Reading an antibody interface with the LprI domain

The antibody Fv studied here covers a largely helical surface, with both charged and nonpolar side chains, on a lysozyme inhibitor LprI N-terminal domain-containing protein from Erwiniaceae. All structures and binding outcomes are computer predictions, not measurements.

Target sequence: MDPKIVKKEADTDMTQQSVKANLQQEMLDRCEKELDALKTVSPENYRSRMTAFSELMAAANQYATIRNEMDERTTSTVDALYQYRTSRICAGISWILLKALSENGEGHR

Starting design: VH: EVQLVESGGGLVQPGRSLRLSCTASGFTLNGYPISWVRQAPGKGLEWVAEIIKLYRHPHTEYAESVKGRFTISRDDSKSIVYLQMNSLRTEDTALYYCTRAGLLDDFETLKGSLYMDVWGKGTTVTVSS VL: DIQMTQSPSSVSASVGDRVTITCRASQSIGSNLNWYQQKPGKAPKLLIYAANLLQSGVPSRFSGSGSGTDFTLTISSLQPEDFASYFCQQDYRTPLTFGGGTKVEME

Co-folded model of the target and the binder:
Amino acid sequence: MDPKIVKKEADTDMTQQSVKANLQQEMLDRCEKELDALKTVSPENYRSRMTAFSELMAAANQYATIRNEMDERTTSTVDALYQYRTSRICAGISWILLKALSENGEGHR
Amino acid sequence: EVQLVESGGGLVQPGRSLRLSCTASGFTLNGYPISWVRQAPGKGLEWVAEIIKLYRHPHTEYAESVKGRFTISRDDSKSIVYLQMNSLRTEDTALYYCTRAGLLDDFETLKGSLYMDVWGKGTTVTVSS
Amino acid sequence: DIQMTQSPSSVSASVGDRVTITCRASQSIGSNLNWYQQKPGKAPKLLIYAANLLQSGVPSRFSGSGSGTDFTLTISSLQPEDFASYFCQQDYRTPLTFGGGTKVEME
């Protein structure tokens, strides 16, 4: 096995993992800020979306406490599930915020 | 087992301050809304404050009767939620409960519900001259 | 703020009776209504959430119904351990608010 080939593949894999982690952190940061904006812009949607985000984070945090005790096939699957759920919830919050801001502008007219 | 234990109650004069603590065990605070609910002697229940940390920043909300005087905060490393009560008034006299919201199973759904499924035993605050 | 009006304020009943407690919200709250039981000297205990969902470990004689503004808690056959105070609570928006309570006491 050529050490340069092994190192190059490992470096590429670590870089992709770093990019994915940064993108998820940025998405969660934006998601949290957009949810906070719903308090003012669309208060009728705020509680339900806050509850959905809360449930996701509570489940993810509970999983994190036992993740090291699980096998890699299971953790790979569960990690992907939480990434998917996070993306869905945060996209929904962004959509509700965009819709509410559009309707407020229309209502102002 | 999941538990919330309140402490820090006592007798204080009007205008003074008191800090209540709520120690959580058996679960991780992150992601759960934690509230303070009070009950004056022989009276009903009154929600006081809520704190939730979804990701990085805690979000707080307060009853109008305590805004500007009370501050809810948390220390994640100790699993404690605090209620700092300043400028106490006689009408703040109550048994103070710490509560945790339970959550619906389907986080992708329709309408959320934040029911208070865990309660502590409470800590008594008496504000009297 | 959403005002919760609970009635009656008290009821005298005997073991075996059917007891009905009502709760009215000052505006529509959908199904965002919870019911709690409180015995003297004890913390409240959750019975019903989301208007009609029974909390784990709560006997099936307790049921909830309603949506919008009008809600009902029913105890189908009162047992000795059910003499207590009962509170409704909305979680639709902050401030979270409770009904004034109903004391169920032995006749």

Binder residues are marked VH or VL and numbered sequentially along each chain. Each mutant is made from, and compared with, the baseline, meaning the best design so far.

Problem: How do VH Leu104→Asp, VH Glu108→Ser and VL Arg93→Gly fare together?

Solution: The mutant comes out behind in the prediction. VH Glu108 loses the charge that paired with target Arg88, while VH Leu104 only brushed target Glu55, and VL Arg93 target Glu44 and Arg47. The mutant cannot be placed reliably, and no single substitution can be blamed.

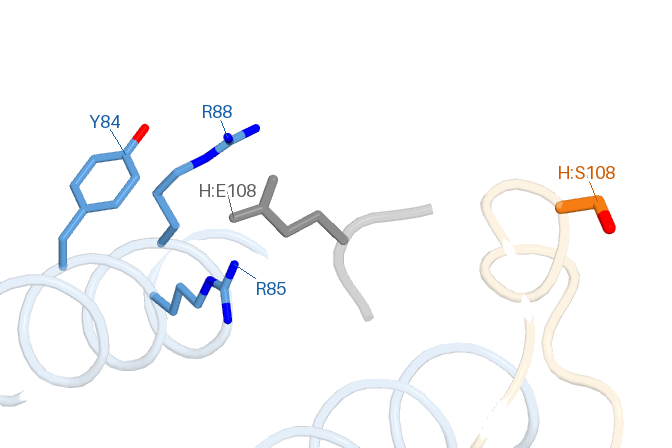
VH Glu108→Ser overlaid on the baseline pose, with the old side chain gray, the new one orange, and target Tyr84, Arg85 and Arg88 blue. Each close-up shows one of several predicted models, with close polar atoms joined by dashes; some don't hold up in repeat predictions, and the text doesn't count them.

Problem: What does VH Glu108→Arg do alone?

Solution: It puts the design behind. The new pose is uncertain, but a positive side chain replaces the salt-bridge partner of target Arg88, so repulsion is a plausible cause.

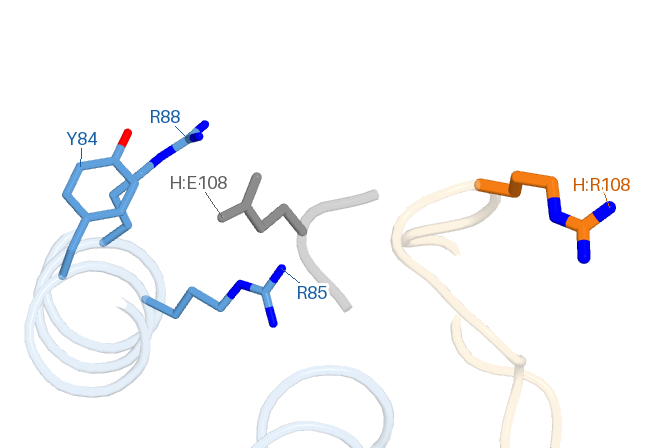
VH Glu108→Arg overlaid on the baseline pose, near target Tyr84, Arg85 and Arg88.

Problem: What follows from VH Glu50→Thr with VL Tyr92→Asn?

Solution: This pair falls far behind. Threonine cannot keep the salt bridge from VH Glu50 to target Arg47, whereas VL Tyr92 only grazed target Glu44 and Arg47. The bridge is the likelier loss, though the substitutions are not separated and no dependable pose emerges.

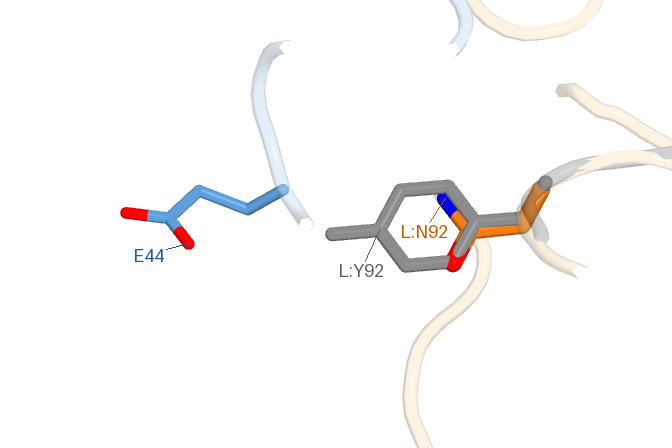
VL Tyr92→Asn overlaid on the baseline pose, beside target Glu44.

Problem: Where do VL Arg93→Lys and VL Leu96→Tyr leave the design?

Solution: The prediction places it behind. Both original CDR-L3 residues lightly touched target Arg47, and VL Arg93 also reached target Glu44. Tyrosine might crowd this edge, but the new contacts are too uncertain to say.

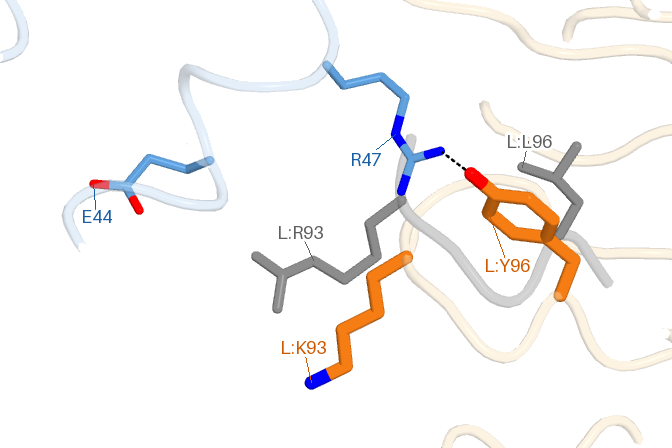
VL Arg93→Lys and VL Leu96→Tyr with target Glu44 and Arg47.

Problem: How does VH Arg56→Lys compare?

Solution: It comes out about level, and the baseline stays. In CDR-H2, lysine keeps the backbone hydrogen bond to target Glu32 but loses arginine's packing and salt bridge with target Asp29. That bridge therefore seems dispensable here.

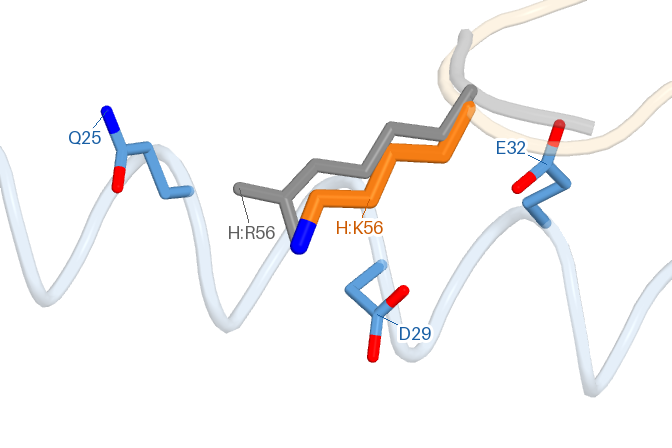
VH Arg56→Lys with target Gln25, Asp29 and Glu32.

Problem: What is the effect of VH Gly112→Ile?

Solution: The mutant lands behind. This CDR-H3 glycine lay just within reach of target Ser48 and Thr51. A branched side chain may lack room or restrict the loop, although there is no trustworthy pose to check.

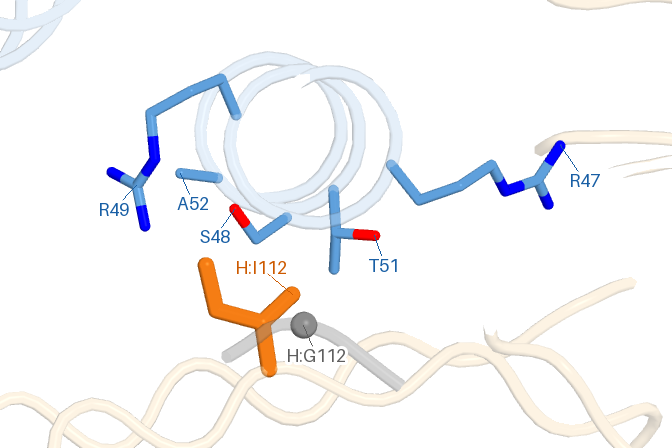
VH Gly112→Ile overlaid on the baseline pose, with target Arg47, Ser48, Arg49, Thr51 and Ala52.

Problem: What happens with VH Pro58→Ile and VH Leu114→Trp?

Solution: The mutant comes out far ahead in the prediction and becomes the baseline. VH Leu114 rested against target Met50 and Thr51; tryptophan keeps both, extends to target Arg47 and hydrogen-bonds to Thr51. VH Leu54 and His59 also settle against target Met50, while the VH Glu108 bridge to target Arg88 disappears. Fuller coverage of this helix may explain the gain, but VH position 58, without steady contact before or after, could contribute through loop shape.

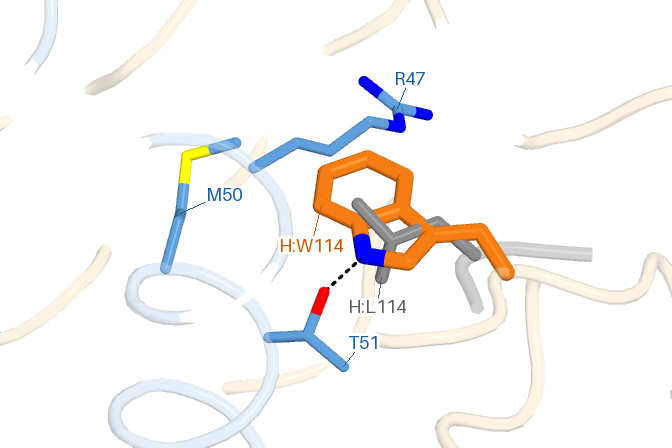
VH Leu114→Trp with target Arg47, Met50 and Thr51.

Problem: How does the design respond to VH Asn30→Tyr and VH Glu50→Gln?

Solution: It drops far behind. In CDR-H1, tyrosine lies against target Met57 and Asn61, where asparagine only skimmed Ala58 and Asn61. Neutral glutamine, however, gives up the salt bridge to target Arg47. Both mutants lacking VH Glu50 fare badly, which suggests its charge matters, though neither isolates it.

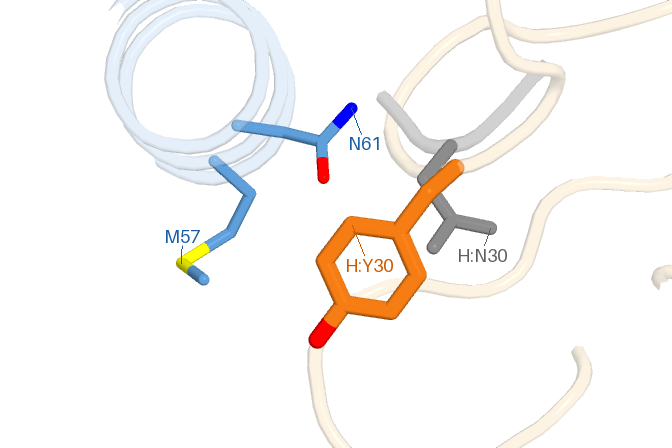
VH Asn30→Tyr with target Met57 and Asn61.

Problem: What does VH Ser113→Tyr bring?

Solution: It moves the design ahead and is carried forward. Both side chains make only glancing contact with target Thr51 from CDR-H3, so the contacts do not explain the gain.

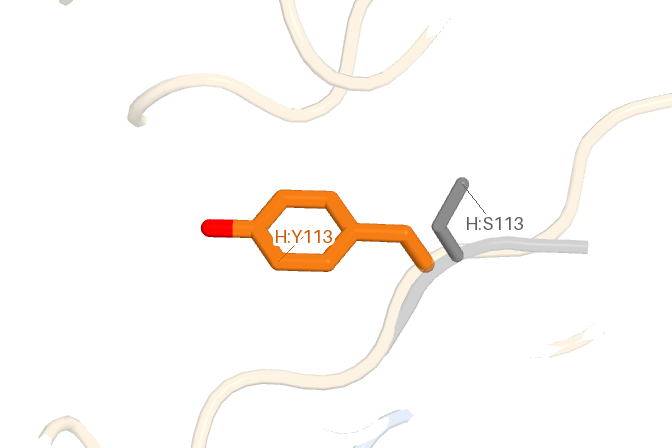
VH Ser113→Tyr, with no target residue close enough to draw.

Problem: How do VH Ile52→Leu, VH Trp114→Leu and VL Ser31→Lys perform together?

Solution: They come out far ahead, and all enter the baseline. VH Ile52 hardly reached target Met50 and Ser54, but leucine fits against both and Thr51. VH Leu114 retains target Arg47 and Thr51, giving up tryptophan's hydrogen bond and Met50 contact. VL position 31 makes no lasting contact either way. Elsewhere, VH Gly31 and Lys53 gain backbone hydrogen bonds to target Ser54, VH Pro33 meets target Thr51, and VH Asp105 leaves the like-charged target Glu55. The loops plausibly seat better, but the credit cannot be divided.

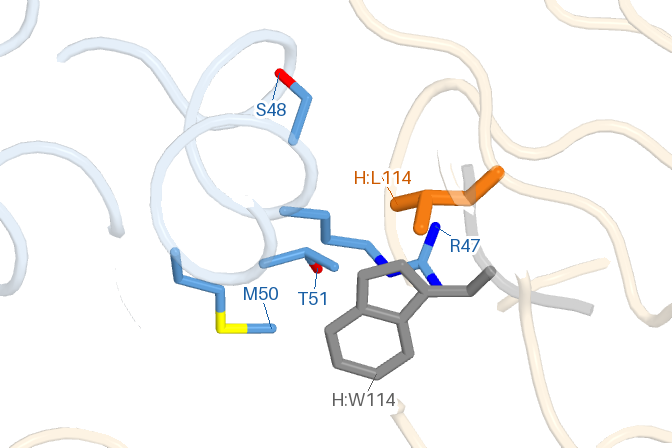
VH Trp114→Leu with target Arg47, Ser48, Met50 and Thr51.

Problem: What comes of VH Asp105→Tyr, VH Leu114→Ile and VL Tyr92→Arg?

Solution: The combination ends up behind. VH Tyr105 trades a salt bridge with target Arg49 for packing against Ser48 and Ala52 and a backbone hydrogen bond to Glu55. VH Ile114 adds target Met50, while VL Arg92 loses tyrosine's close fit against target Glu44. VH Pro33 and Leu52 also slip off target Thr51, so the additions apparently fail to repay the losses.

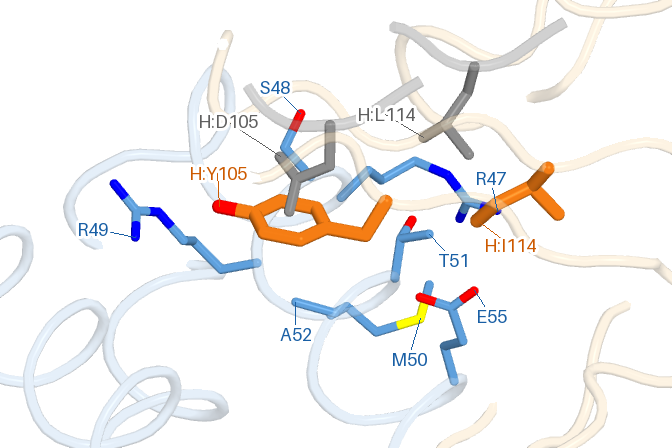
VH Asp105→Tyr and VH Leu114→Ile with target Arg47 through Ala52 and Glu55.

Problem: Where do VH Leu52→Ile, VH Arg56→Lys and VH His57→Ser place the design?

Solution: It comes out behind in the prediction. Isoleucine loses leucine's snug fit against target Met50, Thr51 and Ser54. Serine hydrogen-bonds to target Glu32 but drops histidine's bond to Asp36, while lysine preserves arginine's contacts. VH positions 52 and 57 are thus the likelier causes.

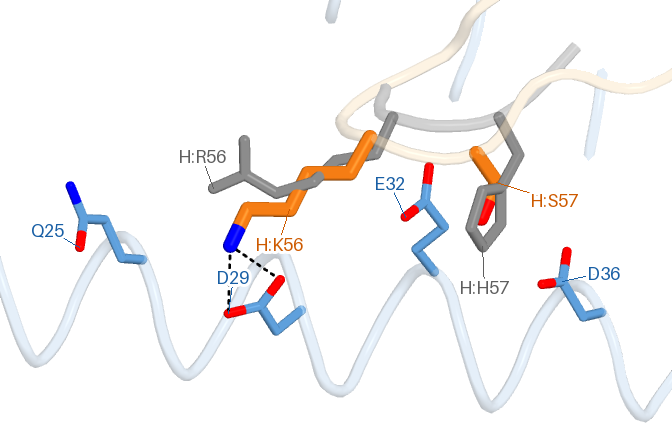
VH Arg56→Lys and VH His57→Ser with target Gln25, Asp29, Glu32 and Asp36.

Problem: What is the result of VH Leu52→Thr, VH Leu54→Ile and VH Gly112→Lys?

Solution: The mutant trails far behind. Between them, the leucines covered target Met50, Thr51, Phe53 and Ser54, and the glycine sat near target Ser48. Threonine and isoleucine branch close to the backbone and may fit poorly, or lysine may crowd CDR-H3. With the pose unresolved, these remain guesses.

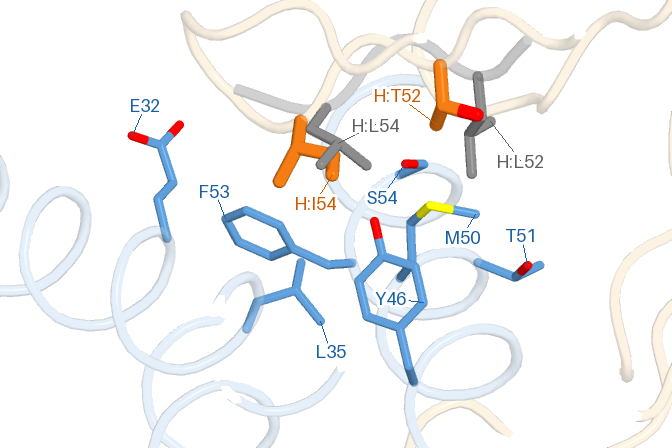
VH Leu54→Ile and VH Leu52→Thr with target residues including Met50, Thr51, Phe53 and Ser54.

Problem: How does VH Lys53→Ser fare alone?

Solution: The prediction puts it far behind. Its own backbone hydrogen bond to target Ser54 survives, yet VH Gly31 loses its bond there, and VH Leu52 lifts from target Thr51 and Ser54. Lysine may therefore work indirectly, holding its neighbours in place.

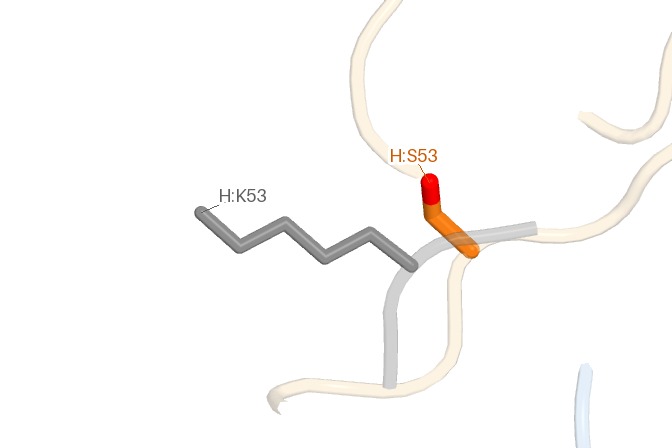
VH Lys53→Ser, with no target residue near enough to show.

Problem: What does VH Leu114→Gly change?

Solution: It sends the design far behind. Leucine leaned on target Arg47 and Thr51, whereas glycine scarcely reaches Arg47. VH Gly31, Pro33 and Leu54 lose contacts too, although VH Leu104 gains target Ala52 and Glu55. Bulk at VH position 114 appears to support the surrounding interface.

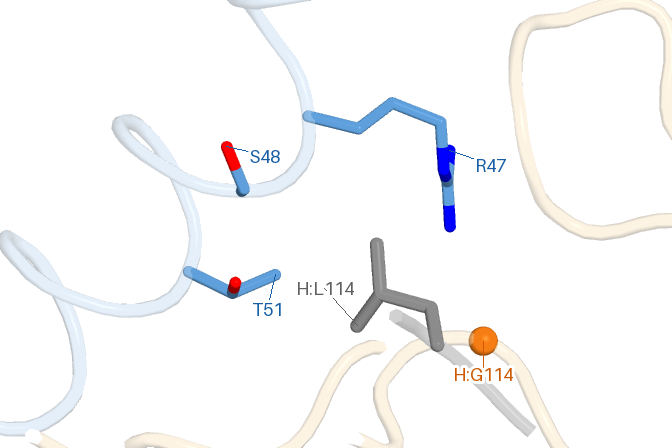
VH Leu114→Gly with target Arg47, Ser48 and Thr51.

Problem: How do VH Asn30→Asp and VH Gly31→Thr compare with the baseline?

Solution: They come out far behind. Aspartate loses a faint contact with target Ala58, and threonine exchanges glycine's backbone hydrogen bond to target Ser54 for contact with Glu55. VH Leu52 also loses target Thr51 and Ser54. Added bulk may displace the loop, or the new negative charge may be unwelcome near target Glu55.

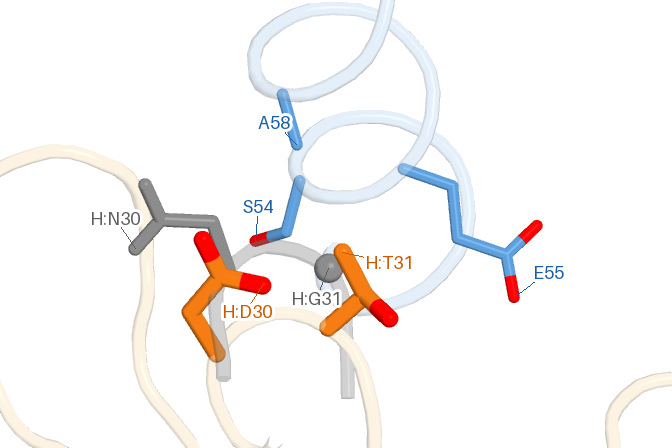
VH Gly31→Thr and VH Asn30→Asp with target Ser54, Glu55 and Ala58.

The best design overall carries VH Ile52→Leu, VH Pro58→Ile, VH Ser113→Tyr and VL Ser31→Lys, with VH position 114 back at leucine. It comes out far ahead of the start in the prediction, with a confidently modelled interface.

Final design: VH: EVQLVESGGGLVQPGRSLRLSCTASGFTLNGYPISWVRQAPGKGLEWVAEILKLYRHIHTEYAESVKGRFTISRDDSKSIVYLQMNSLRTEDTALYYCTRAGLLDDFETLKGYLYMDVWGKGTTVTVSS VL: DIQMTQSPSSVSASVGDRVTITCRASQSIGKNLNWYQQKPGKAPKLLIYAANLLQSGVPSRFSGSGSGTDFTLTISSLQPEDFASYFCQQDYRTPLTFGGGTKVEME

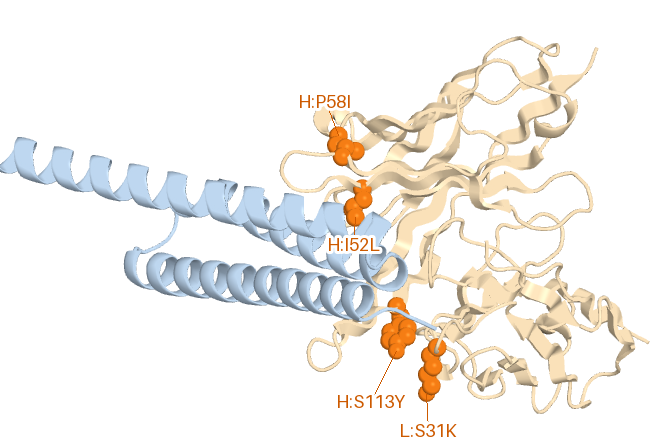
The whole final complex, with the target pale blue, the binder pale orange and side chains that differ from the start as orange spheres.

The predictions favor close nonpolar packing around target Met50, Thr51, Phe53 and Ser54. Leucines at VH 52 and 54 supply it, along with a substantial side chain at VH 114, where leucine and tryptophan each appear in improved designs. VH Gly31 and Lys53 add backbone hydrogen bonds to target Ser54, and tyrosine is preferred to serine at VH 113 for reasons the contacts leave open.

Around this core, the favored design pairs VH Glu50 with target Arg47, VH Asp105 with target Arg49, and VH Tyr55 through His57 with the acidic patch of target Asp29, Glu32 and Asp36. Arginine or lysine seems acceptable at VH 56. The predictions argue against serine at VH 53, glycine at VH 114, bulk at VH 112 and arginine at VH 108. On evidence from combined substitutions only, they also disfavor neutralizing VH 50, enlarging VH 31, or placing a beta-branched side chain at VH 52.